# Side-chain changes in a minibinder against a MarR-family regulator

The binder covered a patch of helices and adjoining loops on a DNA-binding transcriptional regulator of the MarR family. This surface combined nonpolar side chains, accessible backbone groups and charged residues.

Target sequence: MKFKSGRGTTSPAKDARLIGQPAKSRKVSTRKRNVRAPAPLRDDQIALGDLSKNLGYRIRRAQLWVFKDVSRQLAPFDISIAQYSVLSIINTNPGINQLAIASVLSIERAGLGRLVERLERQGLVARTASSTNRRYYVLHLTTAGAALLDRLRSLIARHEEALAEKLGSRAYKELLRTLSVFLHE

Starting minibinder: RIIDILIDLYKKKGYNPFVVIWEVLSKYIKDEEEKRKVFDEITDELIKRPKSGILFLRVFIDED

Here is the predicted structure of the unmutated complex.
Amino acid sequence: MKFKSGRGTTSPAKDARLIGQPAKSRKVSTRKRNVRAPAPLRDDQIALGDLSKNLGYRIRRAQLWVFKDVSRQLAPFDISIAQYSVLSIINTNPGINQLAIASVLSIERAGLGRLVERLERQGLVARTASSTNRRYYVLHLTTAGAALLDRLRSLIARHEEALAEKLGSRAYKELLRTLSVFLHE
Amino acid sequence: RIIDILIDLYKKKGYNPFVVIWEVLSKYIKDEEEKRKVFDEITDELIKRPKSGILFLRVFIDED
Repeated sequence: MKFKSGRGTTSPAKDARLIGQPAKSRKVSTRKRNVRAPAPLRDDQIALGDLSKNLGYRIRRAQLWVFKDVSRQLAPFDISIAQYSVLSIINTNPGINQLAIASVLSIERAGLGRLVERLERQGLVARTASSTNRRYYVLHLTTAGAALLDRLRSLIARHEEALAEKLGSRAYKELLRTLSVFLHE
Repeated sequence: RIIDILIDLYKKKGYNPFVVIWEVLSKYIKDEEEKRKVFDEITDELIKRPKSGILFLRVFIDED
């Protein structure tokens, strides 16, 4: 389950993100002895043209690279990026409820519910009924969950250091600052 | 041997193996700072051997 920013009216489309039946078939008319179907191009043979100048494309490619790298580092702990994000929010905001987490992380509510249940079963999170609103449970980390998160935060800090080295420290800081315009306005 | 204990506990309760390590350490180490240091050392060793850890986790965590 991946994070996804969504806004406006929360409406349909929650899980059908991957349906896409990308019909990638190129009809090849092979009945005529002429073979006109060329071999598929390899990645290094495909020109990107104007696409490579689009900010959105570059952000998408950067996100794919970063998420792949983070997931690789979390894998030995059997923790997904989504799980790490939820644990981190709970650590910063003890007593937060699930609706607030779903809102902040832009996660569909049913999917977050399943994720929280798994974290609780794994012994990382505990919940109690809210004393002010019985419709919601409040969440906190177990002591084991806090200890594990502390280890994961060290791994993430090293990942951020590696990004800074890859980009150059100055460019890294400027990129963080510039991208902040998308978090608030 | 520790691995066998982790397998039994994880299989029966669905706990994350690192949580089990923490809970076991809690029975023998009272000082929180010392427990954290030992926990960090053990987890560092498990990460050094990722194939064993990954296989172990996959067998017992992959549950829909």

The patch included target Phe77, the stretch from Gln122 to Leu124, and a helical face bearing Thr143, Ala144, Ala147, Leu148, Asp150 and Arg151. The binder had 64 residues; below, positions up to 64 are the binder's and higher ones the target's. All structures and binding effects here were computed rather than observed. Each step was made on, and compared with, the best design so far, called the working design.

## 1. Asp44Tyr/Leu57Met/Ile61Tyr

Asp44, in binder helix 3, formed a salt bridge with target Arg151, while Leu57 and Ile61 in helix 4 had no stable contact. The predicted effect on binding was unfavorable, and the starting design stayed. The variant could not be placed reliably on the target. Losing the charge pair was a plausible cause, although the helix 4 changes may have contributed.

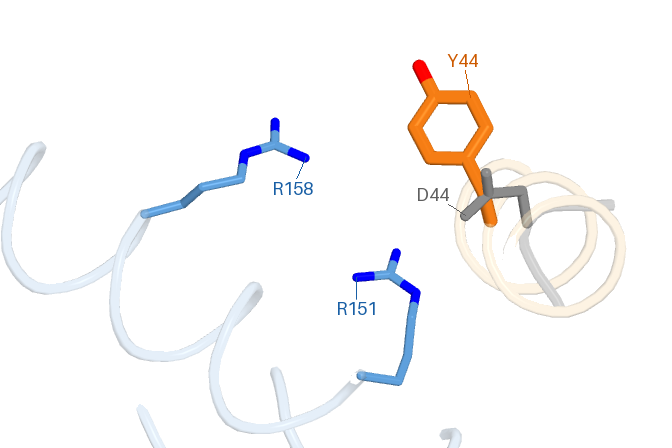
Asp44Tyr is shown with target Arg151 and Arg158, with the old side chain gray, the new one orange and target residues blue. In every panel, a dashed line is a polar contact in that particular model; a bond that most other predictions lack is treated as absent in the text.

## 2. Asn16Met/Phe39Gln/Asp40Gln

Binder loop residue Asn16 hydrogen-bonded to the backbone of target Phe77 and lay against Gln122, with which it shared a backbone hydrogen bond. Phe39 rested on Ala147 and Leu148, and Asp40 grazed Arg151. This form was predicted to grip the target far less tightly and was dropped. No dependable pose emerged, perhaps because methionine lacked the hydrogen-bonding amide and glutamine suited the nonpolar patch poorly.

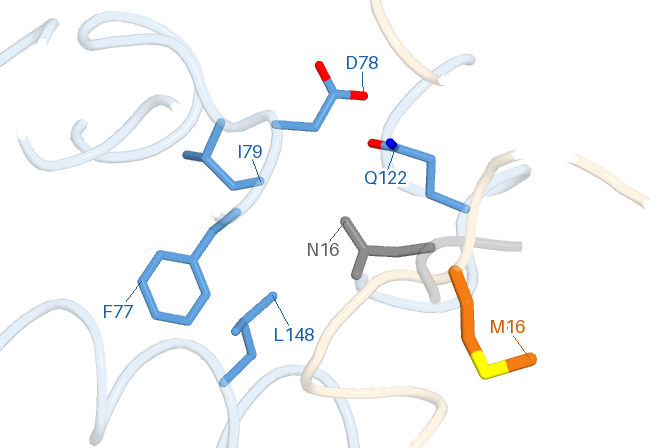
Asn16Met is overlaid on the earlier pose, with target Phe77, Asp78 and Gln122.

## 3. Trp22Tyr

Trp22, in binder helix 2, covered target Thr143, Ala144 and Ala147 and hydrogen-bonded to Thr143. Placed in the working design, Trp22Tyr shifted predicted binding favorably and was carried forward. Tyrosine covered the same residues without the hydrogen bond, and binder Tyr15 gained contact with Gly123. The bond thus seemed dispensable, and the smaller ring may have settled better over these short target side chains.

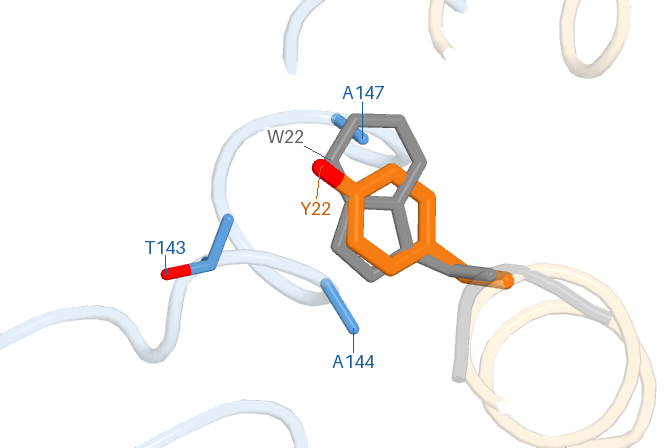
Trp22Tyr is shown with target Thr143, Ala144 and Ala147.

## 4. Ile61Val

Ile61, in helix 4, had no persistent partner on the target. The mutant was expected to bind about as well as the working design and was not adopted. Val61 also stayed off the interface, where losing a methyl group probably mattered little. Elsewhere, binder Asp40 gained a salt bridge with Arg151, and Asn16 lost its packing against Gln122.

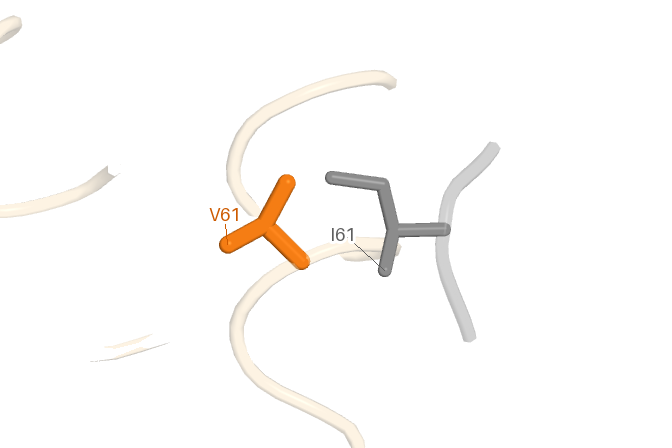
Ile61Val is shown with the old binder overlaid on the new pose and no target residue near enough to draw.

## 5. Glu23Tyr/Phe39Leu/Lys51Tyr

Glu23 brushed target Ala144, Phe39 lay against Ala147 and Leu148, and Lys51 made no lasting contact. In the prediction, the variant looked like a much worse binder than the working design, and it was discarded. Its position on the target was uncertain. Leucine, though hydrophobic, may not have filled the space left by the phenyl ring, but the added tyrosines could also have been responsible.

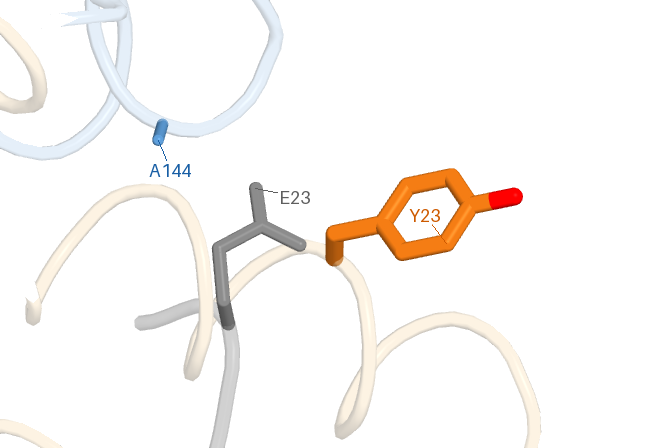
Glu23Tyr is overlaid on the earlier pose beside target Ala144.

## 6. Asp44Glu/Lys51Asp

Asp44 paired with target Arg151, whereas Lys51 in helix 4 had no regular partner. The computed effect was strongly unfavorable, and neither change was kept. No reliable complex was obtained. Because glutamate preserved the charge, either its extra length or the charge reversal at position 51 may have caused the loss.

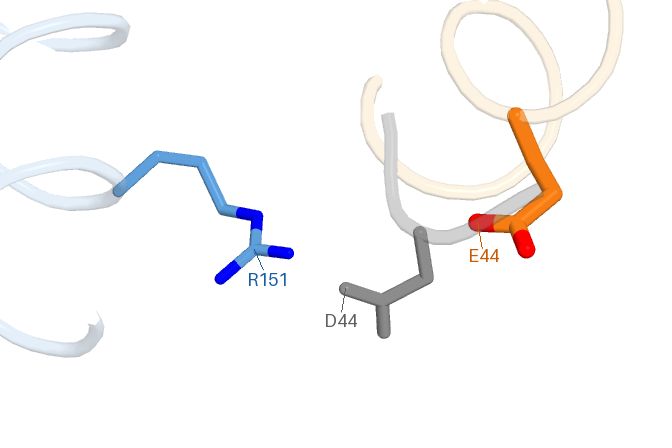
Asp44Glu is overlaid on the earlier pose beside target Arg151.

## 7. Pro17Asp/Phe18Tyr/Lys51Met

At the start of helix 2, Pro17 lightly touched target Asp78, and Phe18 nestled against Phe77 and Leu148; Lys51 was outside the interface. This form was modelled as holding the target far less tightly and was set aside. Its contacts could not be assigned. A hydroxyl would likely have been costly to bury among nonpolar residues, and replacing proline could have altered the start of the helix.

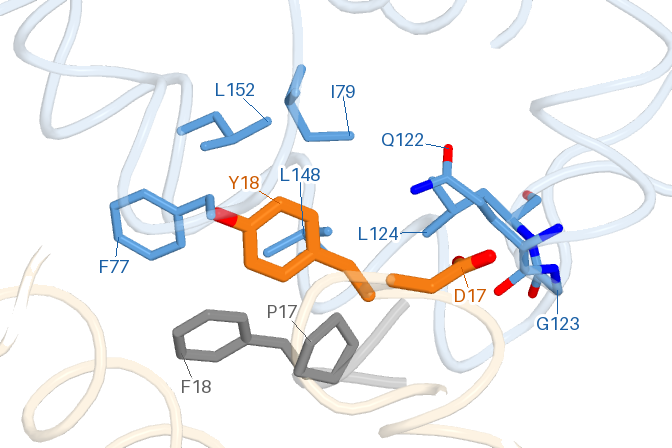
Phe18Tyr and Pro17Asp are overlaid on the earlier pose, with target Phe77, Ile79, Leu124 and Leu148.

## 8. Asn16Asp

Asn16 linked the backbones of target Phe77 and Gln122 through hydrogen bonds. Introduced alone into the working design, Asn16Asp shifted predicted binding very unfavorably and was rejected. The variant had no well-defined pose. Aspartate resembles asparagine in shape but is charged and lacks the amide hydrogen-bond donor, so the target backbone here probably called for a neutral donor.

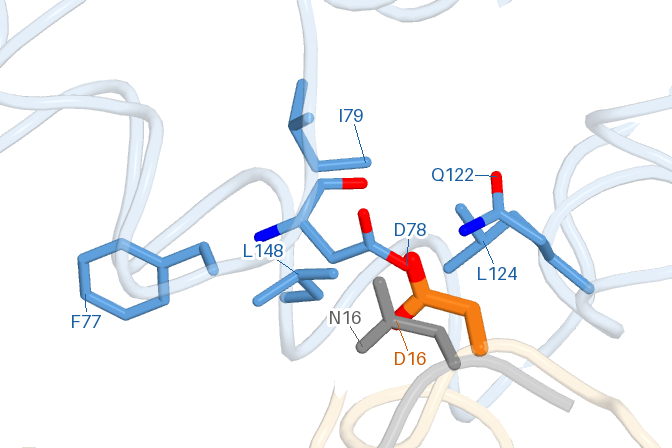
Asn16Asp is overlaid on the earlier pose, with target Phe77, Asp78 and Gln122.

## 9. Asn16Thr/Pro17Gly/Asp44Asn

Asn16 bonded to the target backbone, Pro17 skimmed Asp78, and Asp44 paired with Arg151. The mutant was expected to bind much less avidly than the working design, which was retained. No trustworthy arrangement was found. Threonine may have been too short to replace the amide, glycine may have loosened the helix, and asparagine could not form a salt bridge; these effects were not separated.

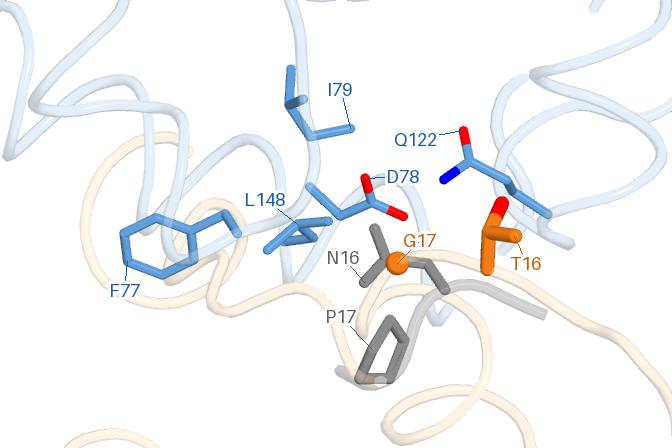
Asn16Thr and Pro17Gly are overlaid on the earlier pose, with target Phe77, Asp78 and Gln122.

## 10. Tyr22Ser/Asp44Pro

Tyr22 covered target Thr143, Ala144 and Ala147, and Asp44 engaged Arg151. The variant looked like a far poorer binder in the model and was not pursued. Its placement remained unresolved. Serine was probably too small to cover that surface, while proline removed the charge and may have distorted helix 3.

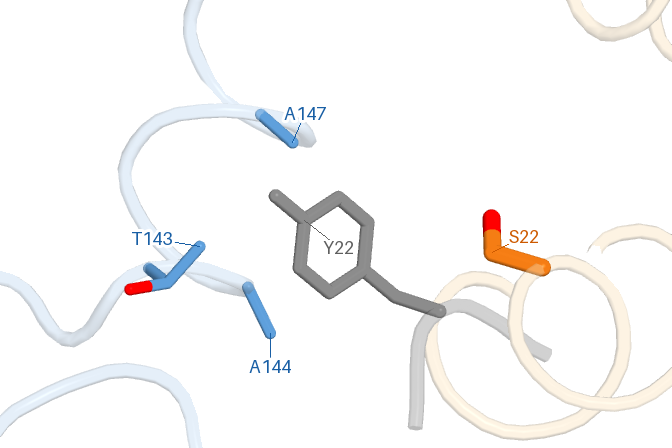
Tyr22Ser is shown with target Thr143, Ala144 and Ala147.

## 11. Ile42Val/Leu46Tyr/Phe60Trp

Ile42 and Leu46 in helix 3 and Phe60 in helix 4 made no sustained contact with the target. The predicted effect was favorable, and all three changes entered the working design. The new residues also stayed off the interface, and Asn16 lost its packing against Gln122. The contacts did not explain the gain, though altered packing between the binder's helices was a possibility.

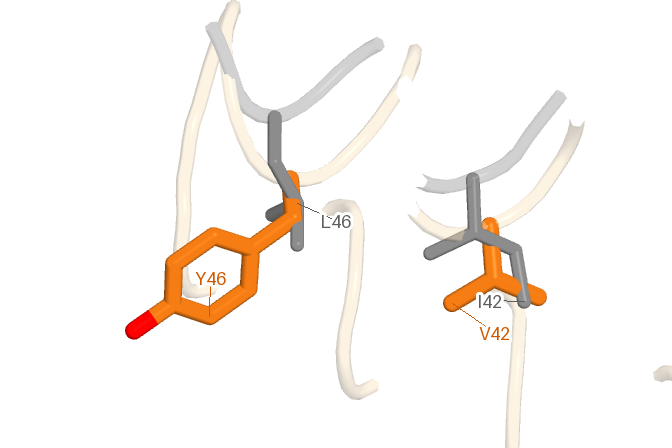
Ile42Val and Leu46Tyr are shown with no target residue near enough to draw.

## 12. Val19Phe/Arg36Lys/Ile47Tyr

Val19 fitted against target Gly123, Leu124 and Ala144, Arg36 formed a salt bridge with Asp150, and Ile47 leaned on Phe77. This form was predicted to grip much less tightly and was dropped. It could not be positioned with confidence. Aromatic rings at positions 19 and 47 may have crowded sites suited to compact side chains, and a contribution from lysine was not excluded.

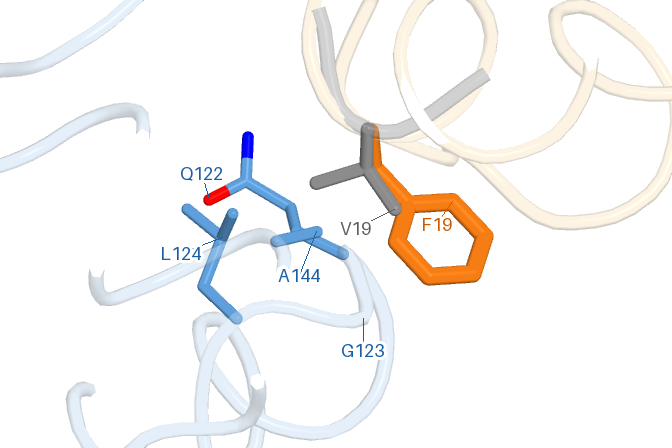
Val19Phe is shown with target Gln122, Gly123, Leu124 and Ala144.

## 13. Leu9Phe/Val20Ala/Asp64Asn

Leu9 in helix 1, Val20 in helix 2 and the terminal Asp64 all lacked stable target contacts. Added to the working design, the changes moved computed binding in a favorable direction and were kept. None of the replacements engaged the target. Any benefit was presumably indirect, through the binder's fold or overall charge, and could not be traced to one change.

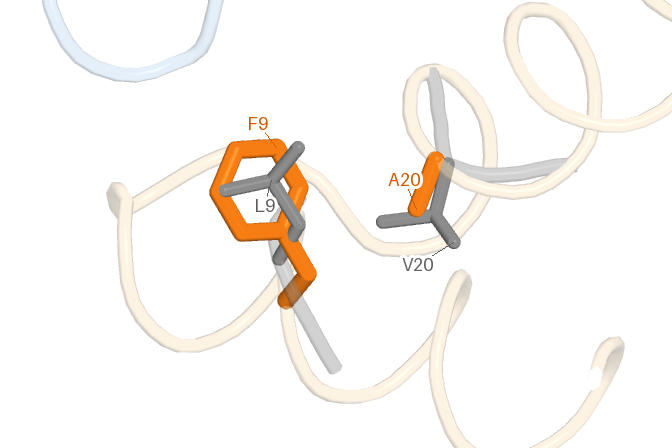
Leu9Phe and Val20Ala are shown with no target residue in drawing range.

## 14. Leu6Phe/Thr43Ala

Leu6 in helix 1 was outside the interface. Thr43, hydrogen-bonded to target Arg151 in the starting design, by now simply rested against it. The mutant was expected to bind more avidly than the working design and replaced it. Ala43 still touched Arg151, binder Phe39 gained contact with that arginine, and Phe6 had no target partner. The smaller alanine may have let Arg151 approach the Phe39 ring, although its effect was not isolated from that of Leu6Phe.

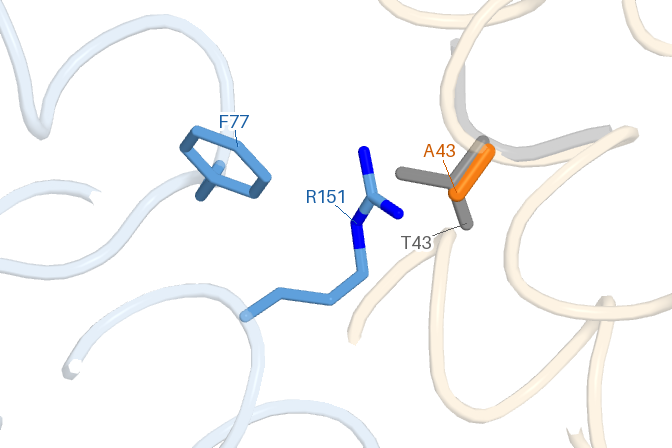
Thr43Ala is shown with target Phe77 and Arg151.

## 15. Tyr15Leu/Arg36Lys/Arg49Asn

Tyr15 lay against target Gln122 and Gly123, Arg36 touched Ala147 and formed a salt bridge with Asp150, and loop residue Arg49 had no lasting contact. The variant looked like a worse binder in the prediction and was not kept. Leu15 only grazed Arg121, Gln122 and Gly123, Lys36 preserved the arginine's contacts, and Asn49 stayed off the target. These contacts did not establish which change was responsible.

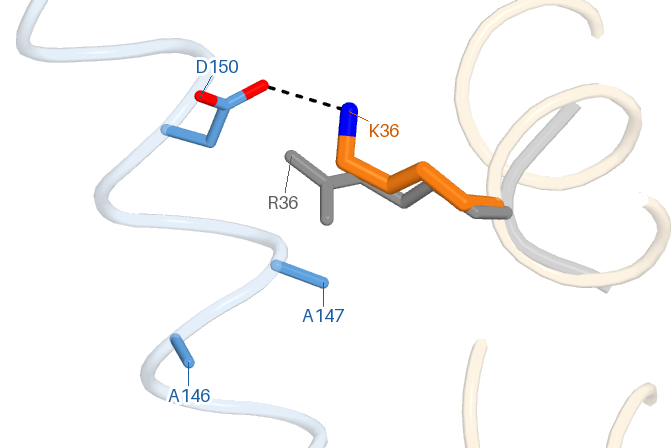
Arg36Lys is shown with target Ala146, Ala147 and Asp150.

## 16. Glu23Met/Phe39Tyr/Asp44Tyr

Glu23 brushed target Ala144, Phe39 contacted Ala147, Leu148 and Arg151, and Asp44 paired with Arg151. This form was computed to hold the target far less tightly and was discarded. The binder shifted: Tyr39 retained only Ala147, Tyr44 scarcely reached Arg151, Met23 had no stable contact, and Arg36 lost Ala147. The added hydroxyl at position 39 and the missing salt bridge may together have unseated helix 3.

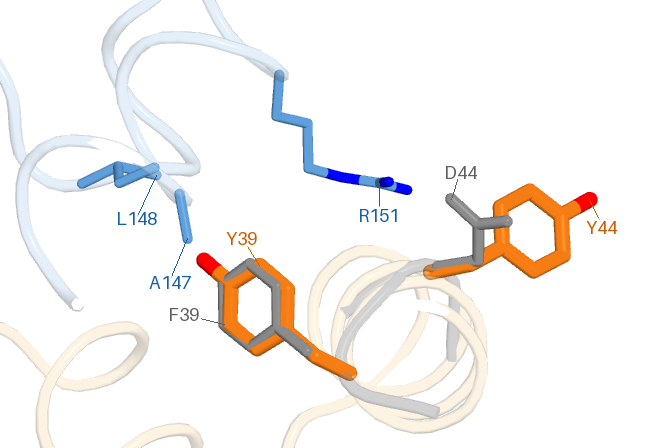
Phe39Tyr and Asp44Tyr are shown with target Ala147, Leu148 and Arg151.

## 17. Phe39Met/Asp44Gly

Phe39 and Asp44 both engaged target Arg151, with the ring also covering Ala147 and Leu148. The mutant was expected to bind far less avidly, and the working design stood. Met39 made no steady contact, Gly44 only skimmed Arg151, and binder Asp40 lost a backbone hydrogen bond with that residue. Flexible methionine apparently could not stand in for the flat ring, while glycine removed the charge and may have weakened the helix.

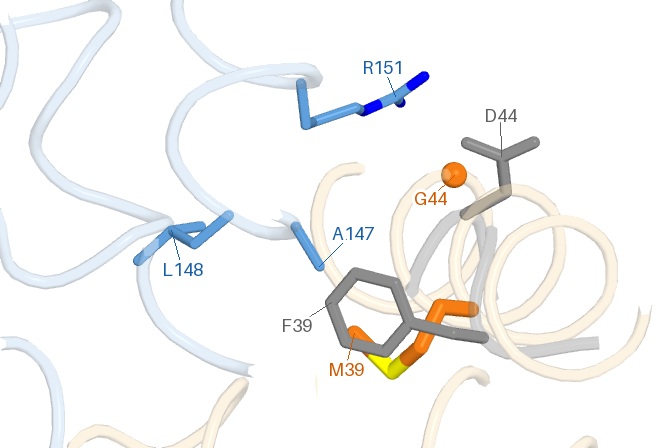
Phe39Met and Asp44Gly are shown with target Ala147, Leu148 and Arg151.

## 18. Tyr15Leu

Tyr15, in the loop before helix 2, rested on target Gln122 and Gly123. In the model, the variant looked like neither a better nor a worse binder, and tyrosine was retained. Leu15 kept contact with Gln122 alone, so the Gly123 contact seemed to matter little. The loss in step 15 therefore probably involved Arg36Lys, Arg49Asn or the combination of changes.

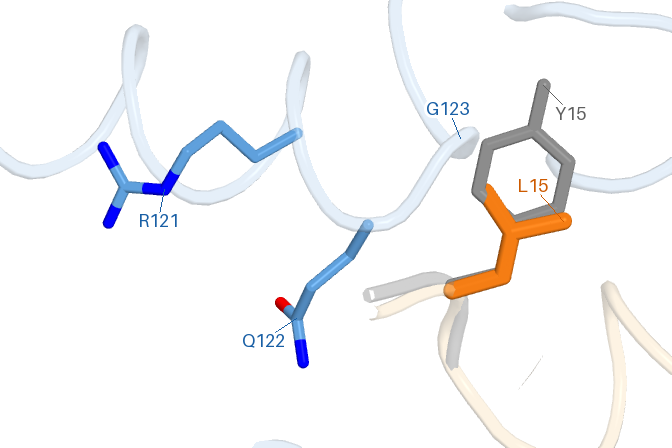
Tyr15Leu is shown with target Arg121, Gln122 and Gly123.

## The final design and what the target favored

The best design came from step 14 and was predicted to bind far better than the starting one. It carried Leu6Phe/Leu9Phe/Val20Ala/Trp22Tyr/Ile42Val/Thr43Ala/Leu46Tyr/Phe60Trp/Asp64Asn.

Final sequence: RIIDIFIDFYKKKGYNPFVAIYEVLSKYIKDEEEKRKVFDEVADEYIKRPKSGILFLRVWIDEN

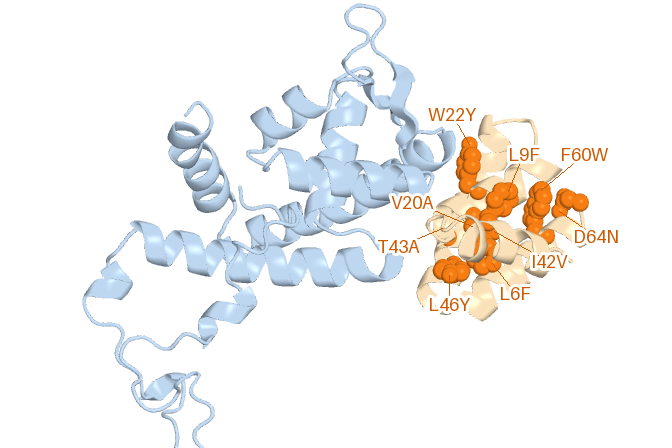
The final complex is shown with the target pale blue, the binder pale orange and side chains that differ from the start as orange spheres.

The predictions favored a closely fitted, largely nonpolar binder face: Phe18 against target Phe77 and Leu148, compact Val19 against Gly123, Leu124 and Ala144, Phe39 against Ala147, Leu148 and Arg151, and Ile47 against Pro76 and Phe77. At position 22, tyrosine was preferred to tryptophan over Thr143, Ala144 and Ala147.

Around this face, they favored the neutral amide of Asn16 at the target backbone, positively charged Arg36 opposite Asp150, and acidic Asp40 and Asp44 flanking a small Ala43 at Arg151. Changes outside the interface also helped, in groups that each introduced an aromatic residue and shortened another side chain.

The clearest change to avoid was aspartate at position 16, which was tested alone. The predictions also disfavored every variant that replaced Phe39 or Asp44, added a hydroxyl to Phe18, enlarged Val19 and Ile47, or reduced Tyr22 to serine, although each of these changes came with others and its individual cost remained uncertain.